Student: How does a binder grip a surface where greasy side chains such as leucine and phenylalanine lie among charges of both signs? The target is a helix-hairpin-helix DNA-binding motif class 1 domain-containing protein from unclassified Acidobacteriota.

Target sequence: MRVTAIVLLIINLNTASVQQLQSLPGIGPALARRIVDFREKNHGFKRVEELLAVPGISEKRWRAIRDKVEVTPVGGNQAGVSGPHSPPRLLCELCEEGNITE

Starting minibinder, 80 residues: SDNDSEETIREKVMQLISLADRIGEGSPEAEEHFERIRRSFSPRNQRFVRDFYISYRNASSSEAAARVILRLLDALLNDQ

Predicted structure:
């Protein structure tokens, strides 16, 4: 039951709760909430560097936490997904393509 | 207006990072959206955003990407 203790050293930015984020150095309740809010607005983090855009994440804080976080989905929790070979499904096809000439 | 709050500037930067990645993946919609955001800044800041894109696309490490992002944030937040 407590087999997951080893995984607690690396926090997944895309699945972590506000409470889990607070275990990171320099991350309090307000900053943790801001991280979650930015995650929701941007459909998840794709790189740890994106944290730098979050208000209150200084370069010093980013360096202190970058080795303690990752940006992967929750492994194996892919209800209805066939596997890692599935092509990305971009739903941004609602935007009409324009011809751009200089 | 010049006009953008700090929160708005940071949200735009977050969008620019995500869009830059998608442009590298070959998304024309991302390129158009990136340009729209870039044009929403003052003429002076539009140059910083263009320089950001060029540098970000050439960044080959996490540290290099972070440095490029910090440079953009510093330019946009201080040049308000």
């Amino acid at each position: 039951m407590r087999v997951t203790a080893i995984v607690l050293l690396i926090i997944n930015l895309n699945t972590a709760s506000v409470q889990q984020l607070q275990s990171l150095p320099g991350i309090g309740p307000a900053l943790a909430r801001r991280i979650v809010d930015f995650r929701e607005k941007n459909h998840g983090f794709k790189r740890v560097e994106e944290l730098l855009a979050v208000p209150g994440i200084s370069e010093k804080r980013w360096r202190a936490i970058r080795d303690k976080v990752e940006v992967t989905p929750v492994g194996g929790n892919q209800a209805g997904v066939s596997g890692p070979h599935s092509p990305p499904r971009l739903l941004c096809e609602l935007c009409e393509e324009g011809n751009i000439t200089e | 207006s010049d006009n953008d709050s700090e929160e708005t500037i940071r949200e735009k930067v977050m969008q620019l990072i995500s869009l830059a990645d998608r442009i590298g993946e070959g998304s024309p919609e991302a390129e158009e959206h990136f340009e729209r955001i870039r044009r929403s800044f003052s003429p002076r800041n539009q140059r910083f955003v263009r320089d950001f894109y060029i540098s970000y696309r050439n960044a080959s490490s996490s540290e290099a990407a972070a440095r490029v992002i910090l440079r953009l944030l510093d330019a946009l937040l201080n040049d308000q």

Tutor: It must cover nonpolar patches while giving nearby charges a partner or access to water. This binder uses mainly helices 1 and 4. All structures and binding effects here are computed, and only experiments could confirm them. Each design is compared with the incumbent, the best so far.

Student: What does the swap I69H do in helix 4?

Tutor: Predicted affinity falls sharply. The binder's Ile69 rests against target Glu49 and Leu52, whereas the histidine design has no reliable binding pose. A flat, polar ring is probably a poor substitute for branched hydrocarbon beside that leucine.

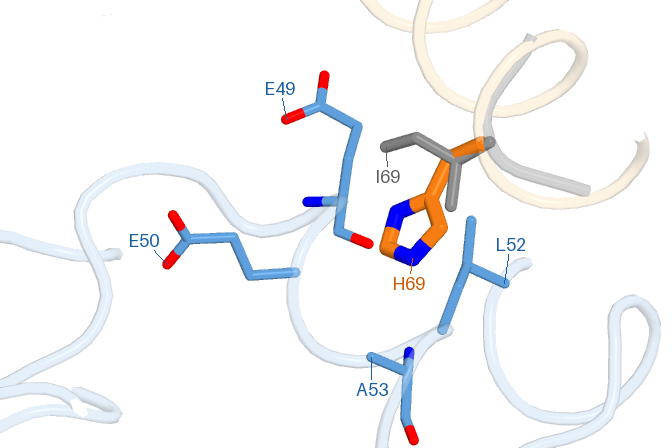
I69H near target Glu49, Glu50, Leu52 and Ala53, with the old side chain gray, the new one orange and target residues blue. In every panel, a dashed line is a polar contact in that particular model; only those that persist from model to model count as bonds in the text.

Student: And L73F, one turn along?

Tutor: It is far inferior by the score. Binder Leu73 also meets target Leu52, and with phenylalanine no convincing complex emerges. Both side chains are hydrophobic, so size or shape seems to matter.

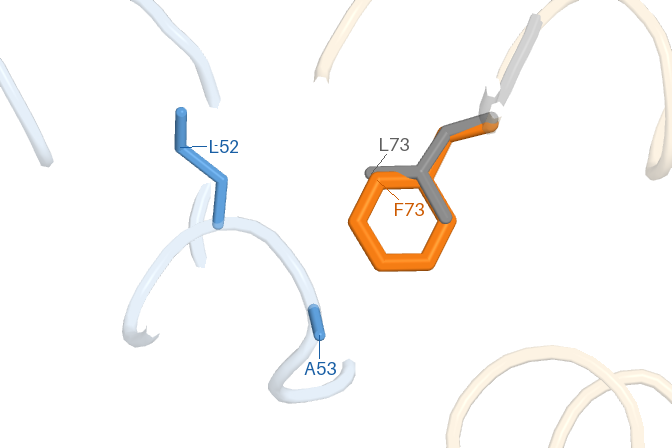
L73F beside target Leu52 and Ala53.

Student: What about S18R in helix 1?

Tutor: That is predicted to improve binding, and it becomes the incumbent. Binder Ser18 only grazes target Lys46 and Glu50. Arginine forms a salt bridge with Glu50, lies along Asn42 and Lys46, and hydrogen-bonds to the backbone of target Asn42 and Gly44. The binder repositions and its Ile17 leaves Glu50, but arginine's reach and hydrogen-bond donors apparently more than compensate.

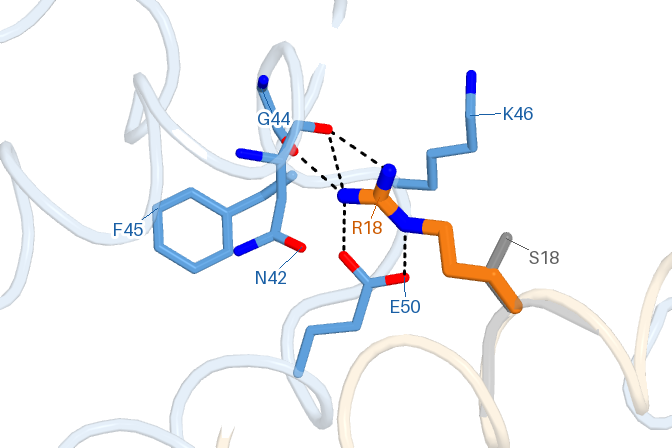
S18R with target Asn42, Gly44, Lys46 and Glu50.

Student: How does R10F+R18N fare?

Tutor: Predicted affinity falls. Binder Arg10 touches target Phe38, Ala53 and Pro55 and hydrogen-bonds to Ala53's backbone. Phenylalanine meets Ala53, Val54 and Pro55 but cannot make that bond. Binder Asn18 still bonds to target Asn42, yet loses the Glu50 salt bridge. Either swap could be responsible.

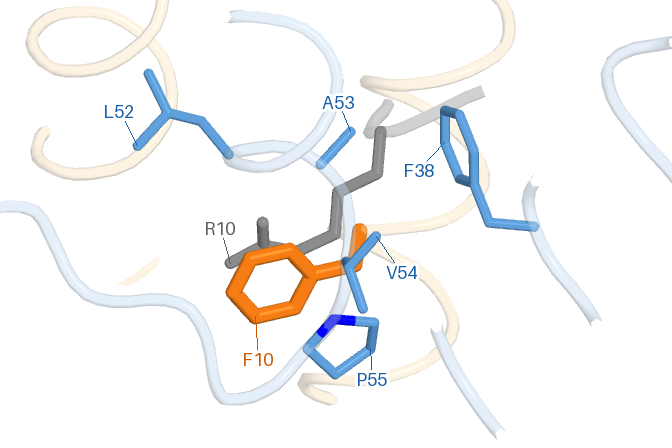
R10F among target Phe38, Ala53, Val54 and Pro55.

Student: And R18V+R38Y?

Tutor: The pair is predicted to impair binding severely. Binder Val18 merely touches target Asn42, without arginine's polar bonds, and binder Glu11 loses its salt bridge to target Lys41. In helix 2, Tyr38 reaches target Leu94 where Arg38 had no lasting partner, but that contact does not rescue the design.

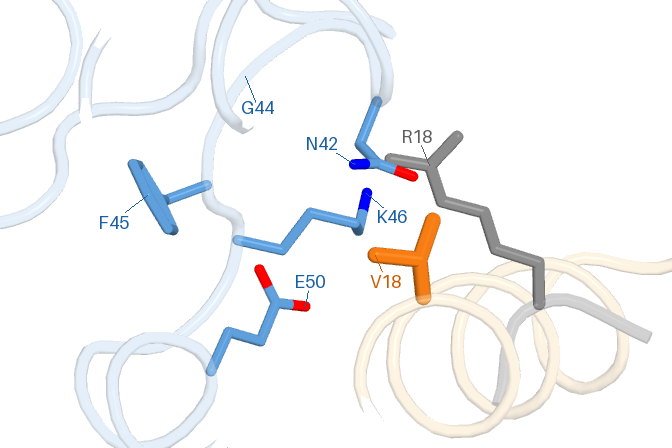
R18V near target Asn42, Gly44, Lys46 and Glu50.

Student: What happens with L73D?

Tutor: Predicted affinity drops steeply. Aspartate hardly reaches target Leu52, and as the binder moves, its Arg10 loses target Phe38 and the Ala53 backbone bond. With both a small acid and a large ring doing poorly, position 73 appears to need a medium-sized aliphatic side chain.

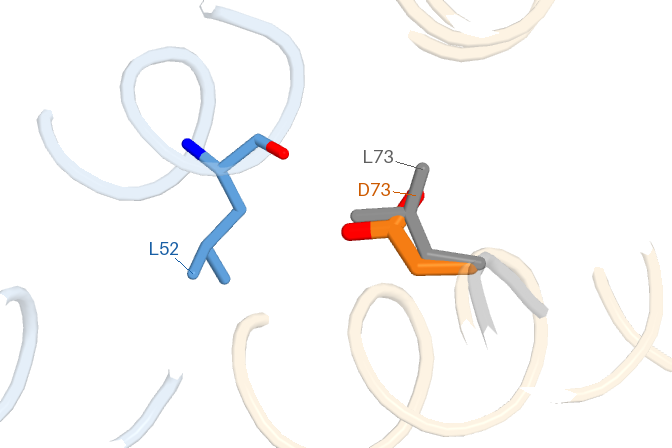
L73D opposite target Leu52.

Student: What about R18S+A66R?

Tutor: It is much inferior by the score, and no dependable pose is found. Reverting to serine gives up binder Arg18's bonds, but the starting design docks with serine there. Suspicion therefore also falls on binder position 66, where alanine sits against target Trp62 and arginine may be too bulky.

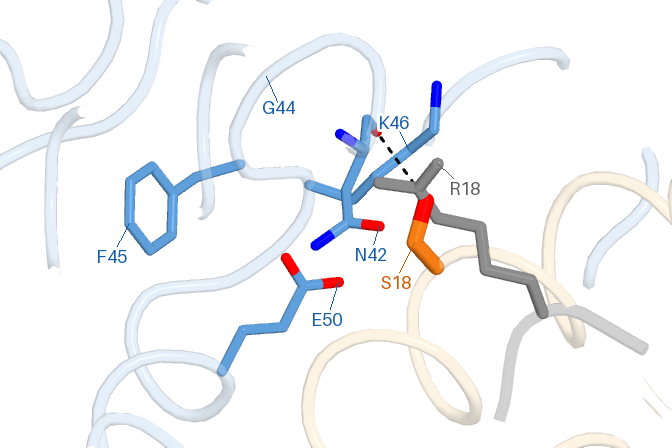
R18S near target Asn42, Gly44, Lys46 and Glu50.

Student: How about R57I+R67E, in helices 3 and 4?

Tutor: This is predicted to diminish binding. Binder Arg57 and Arg67 only brush target His85 and Glu59, respectively, and neither replacement holds a contact. Binder Arg10 trades its backbone bond from target Ala53 to Leu52 and leaves Phe38, while binder Met14 leaves target Phe45. An acid near Glu59 might be repelled, though the swaps are not tested separately.

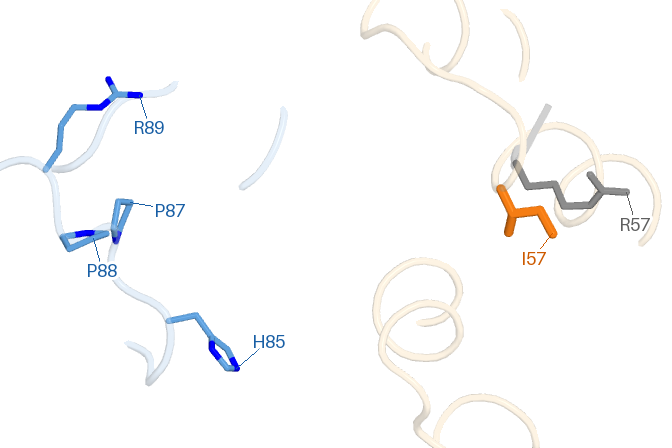
R57I near target His85, Pro87, Pro88 and Arg89.

Student: And R10L+R57Y?

Tutor: Predicted affinity falls a long way, with no trustworthy placement of the binder. Leucine cannot reproduce binder Arg10's side-chain bond to the target's Ala53 backbone. However, Phe10 cannot either and that design still docks, so the lost bond is unlikely to be the whole explanation.

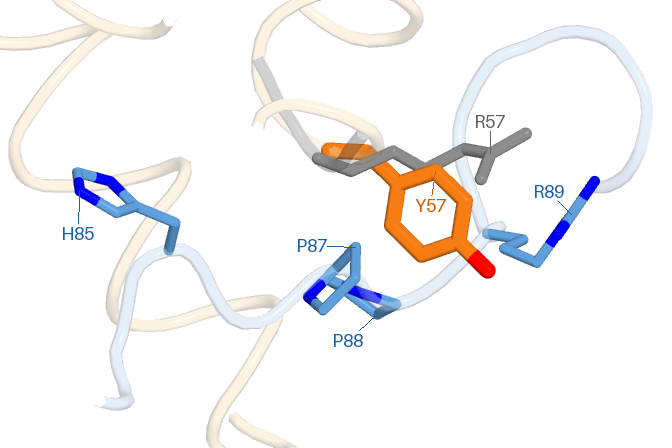
R57Y near target His85, Pro87, Pro88 and Arg89.

Student: What does R10E+I23Q give?

Tutor: A design predicted to impair binding greatly, again without a credible complex. Glutamate cannot donate binder Arg10's hydrogen bond to target Ala53. Binder Ile23 has no regular target partner, though replacing it could disturb the binder's own fold.

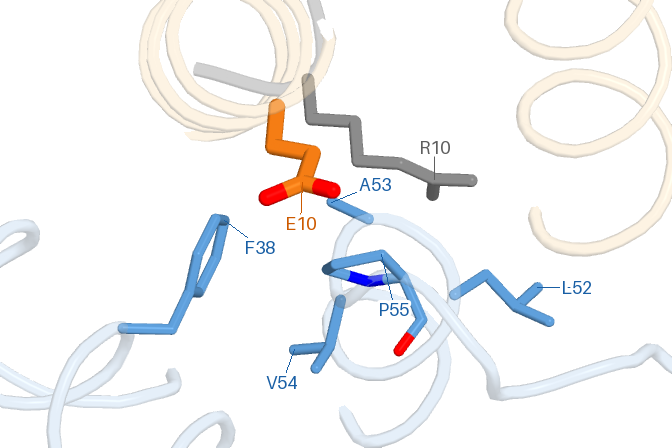
R10E beside target Phe38, Ala53 and Pro55.

Student: And R18I+E31Q?

Tutor: By the score it is far inferior. Like valine, binder Ile18 touches target Asn42 but supplies neither the backbone bonds nor the Glu50 salt bridge. Binder position 31 stays off the interface with either residue, so losing Arg18 is the likelier cause.

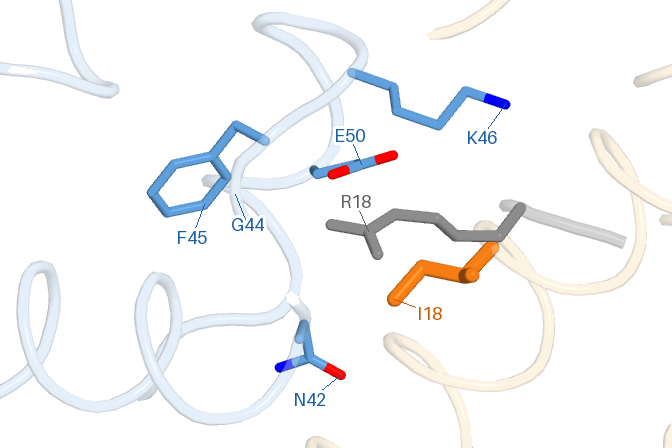
R18I with target Asn42, Gly44, Lys46 and Glu50.

Student: What about S61K+S62N, where helix 4 begins?

Tutor: It is predicted to diminish binding substantially. Binder Ser62 hydrogen-bonds to target Glu49, whereas asparagine only leans against it. Position 61, in the binder's preceding loop, makes no persistent contact before or after. The small hydroxyl may fit especially well, but the lysine could also affect the altered docking.

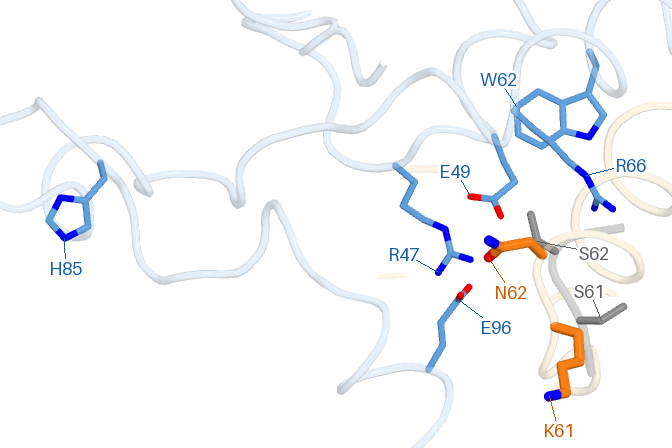
S61K+S62N near target Arg47, Glu49, Trp62 and Arg66.

Student: How does M14V+A65R do?

Tutor: Predicted affinity rises, making this the incumbent. Binder Ala65 scarcely touches target Glu49, while Arg65 forms a salt bridge with it, despite lying against the like-charged target Arg47. In helix 1, Met14 contacts target Asn42, Phe45 and Glu50, and the smaller Val14 contacts Phe38 and Asn42. The new charge pair is a plausible reason, but neither swap is tested alone.

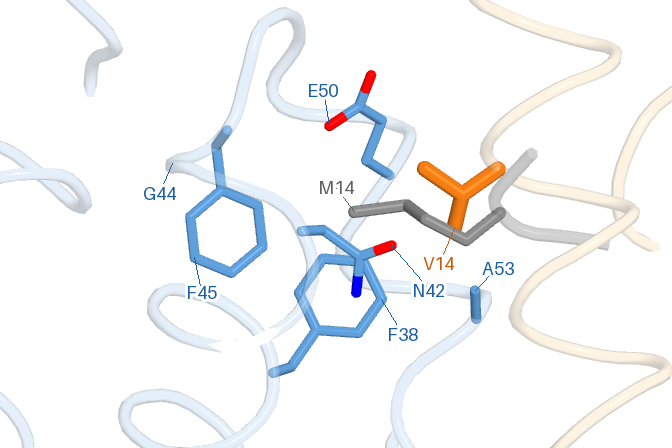
M14V among target Phe38, Asn42, Phe45 and Glu50.

Student: And H33E+D79N?

Tutor: Predicted affinity is essentially unchanged, so the incumbent stays. Binder positions 33, in helix 2, and 79, in the tail, do not engage the target before or after, which probably explains why their charges matter little.

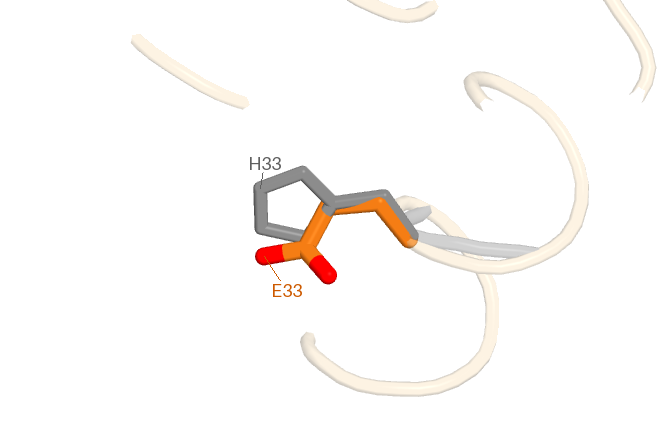
H33E, with no target residue close enough to be drawn.

Student: What about I54R+L70A?

Tutor: It is predicted to boost binding, and both swaps are carried forward. Binder Leu70 contacts target Leu52 and Glu59, but alanine keeps only Glu59. Binder position 54, in helix 3, has no stable contact either way, and binder Glu63 loses a salt bridge to target Arg66. The binder settles differently, yet these contacts do not explain the gain.

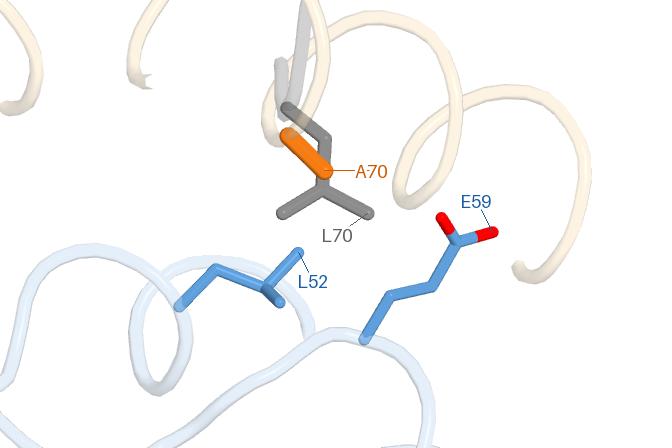
L70A beside target Leu52 and Glu59.

Student: And V14M+R18T?

Tutor: Predicted affinity falls heavily. Binder Met14 spreads across target Asn42, Phe45, Glu50 and Ala53, but Thr18 only skims Glu50, losing arginine's salt bridge and backbone bonds. Since methionine is present in earlier incumbents, position 18 is the stronger suspect.

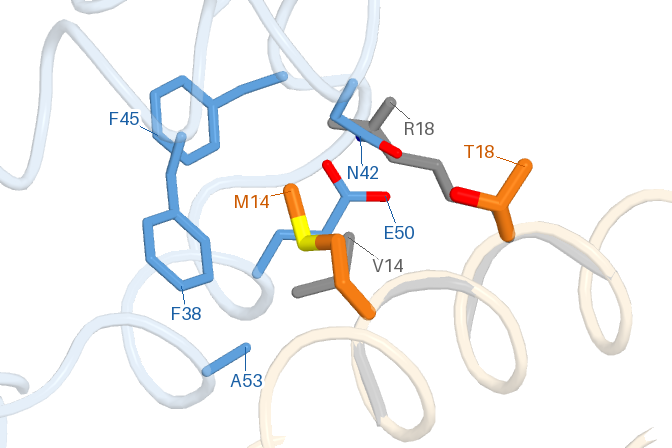
V14M+R18T with target Phe38, Asn42, Phe45, Glu50 and Ala53.

Student: Which design is best overall?

Tutor: The one carrying M14V+S18R+I54R+A65R+L70A. It is far superior to the start by the score, and its interface is predicted with confidence.

Final sequence: SDNDSEETIREKVVQLIRLADRIGEGSPEAEEHFERIRRSFSPRNQRFVRDFYRSYRNASSSEARARVIARLLDALLNDQ

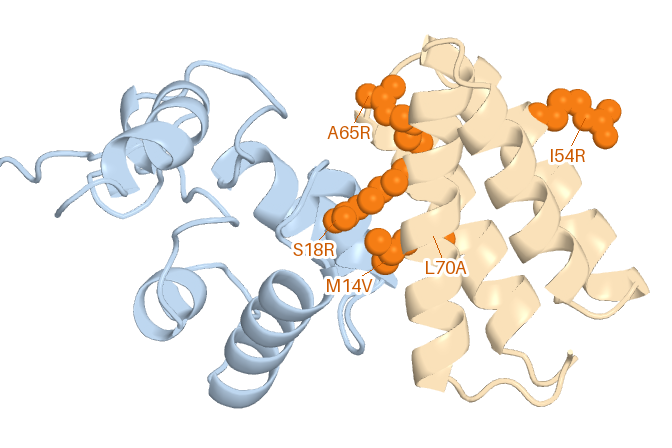
The final complex, with the target pale blue, the binder pale orange and side chains that differ from the start as orange spheres.

Student: So what does this target want from a binder?

Tutor: In helix 1, the predictions favor a long, positive hydrogen-bond donor at 18, reaching target Glu50 and the backbone of Asn42 and Gly44. Binder Arg10 bonds to the target's Ala53 backbone, and Val14 covers target Phe38. Binder acids Glu7 and Asp21 pair with target Lys41 and Arg47, although neither is varied here.

In helix 4, they favor aliphatic Ile69 and Leu73 against target Leu52, with binder Ser62 and Arg65 bonding to target Glu49. Small alanines at binder positions 66 and 70 face target Trp62 and Glu59. Support is firmest for Arg18, Ile69 and Leu73, which single swaps test.

The predictions argue against histidine at 69, a ring or an acid at 73, and short or nonpolar side chains at 18. Less directly, they discourage adding bulk at 62 or 66 and replacing Arg10.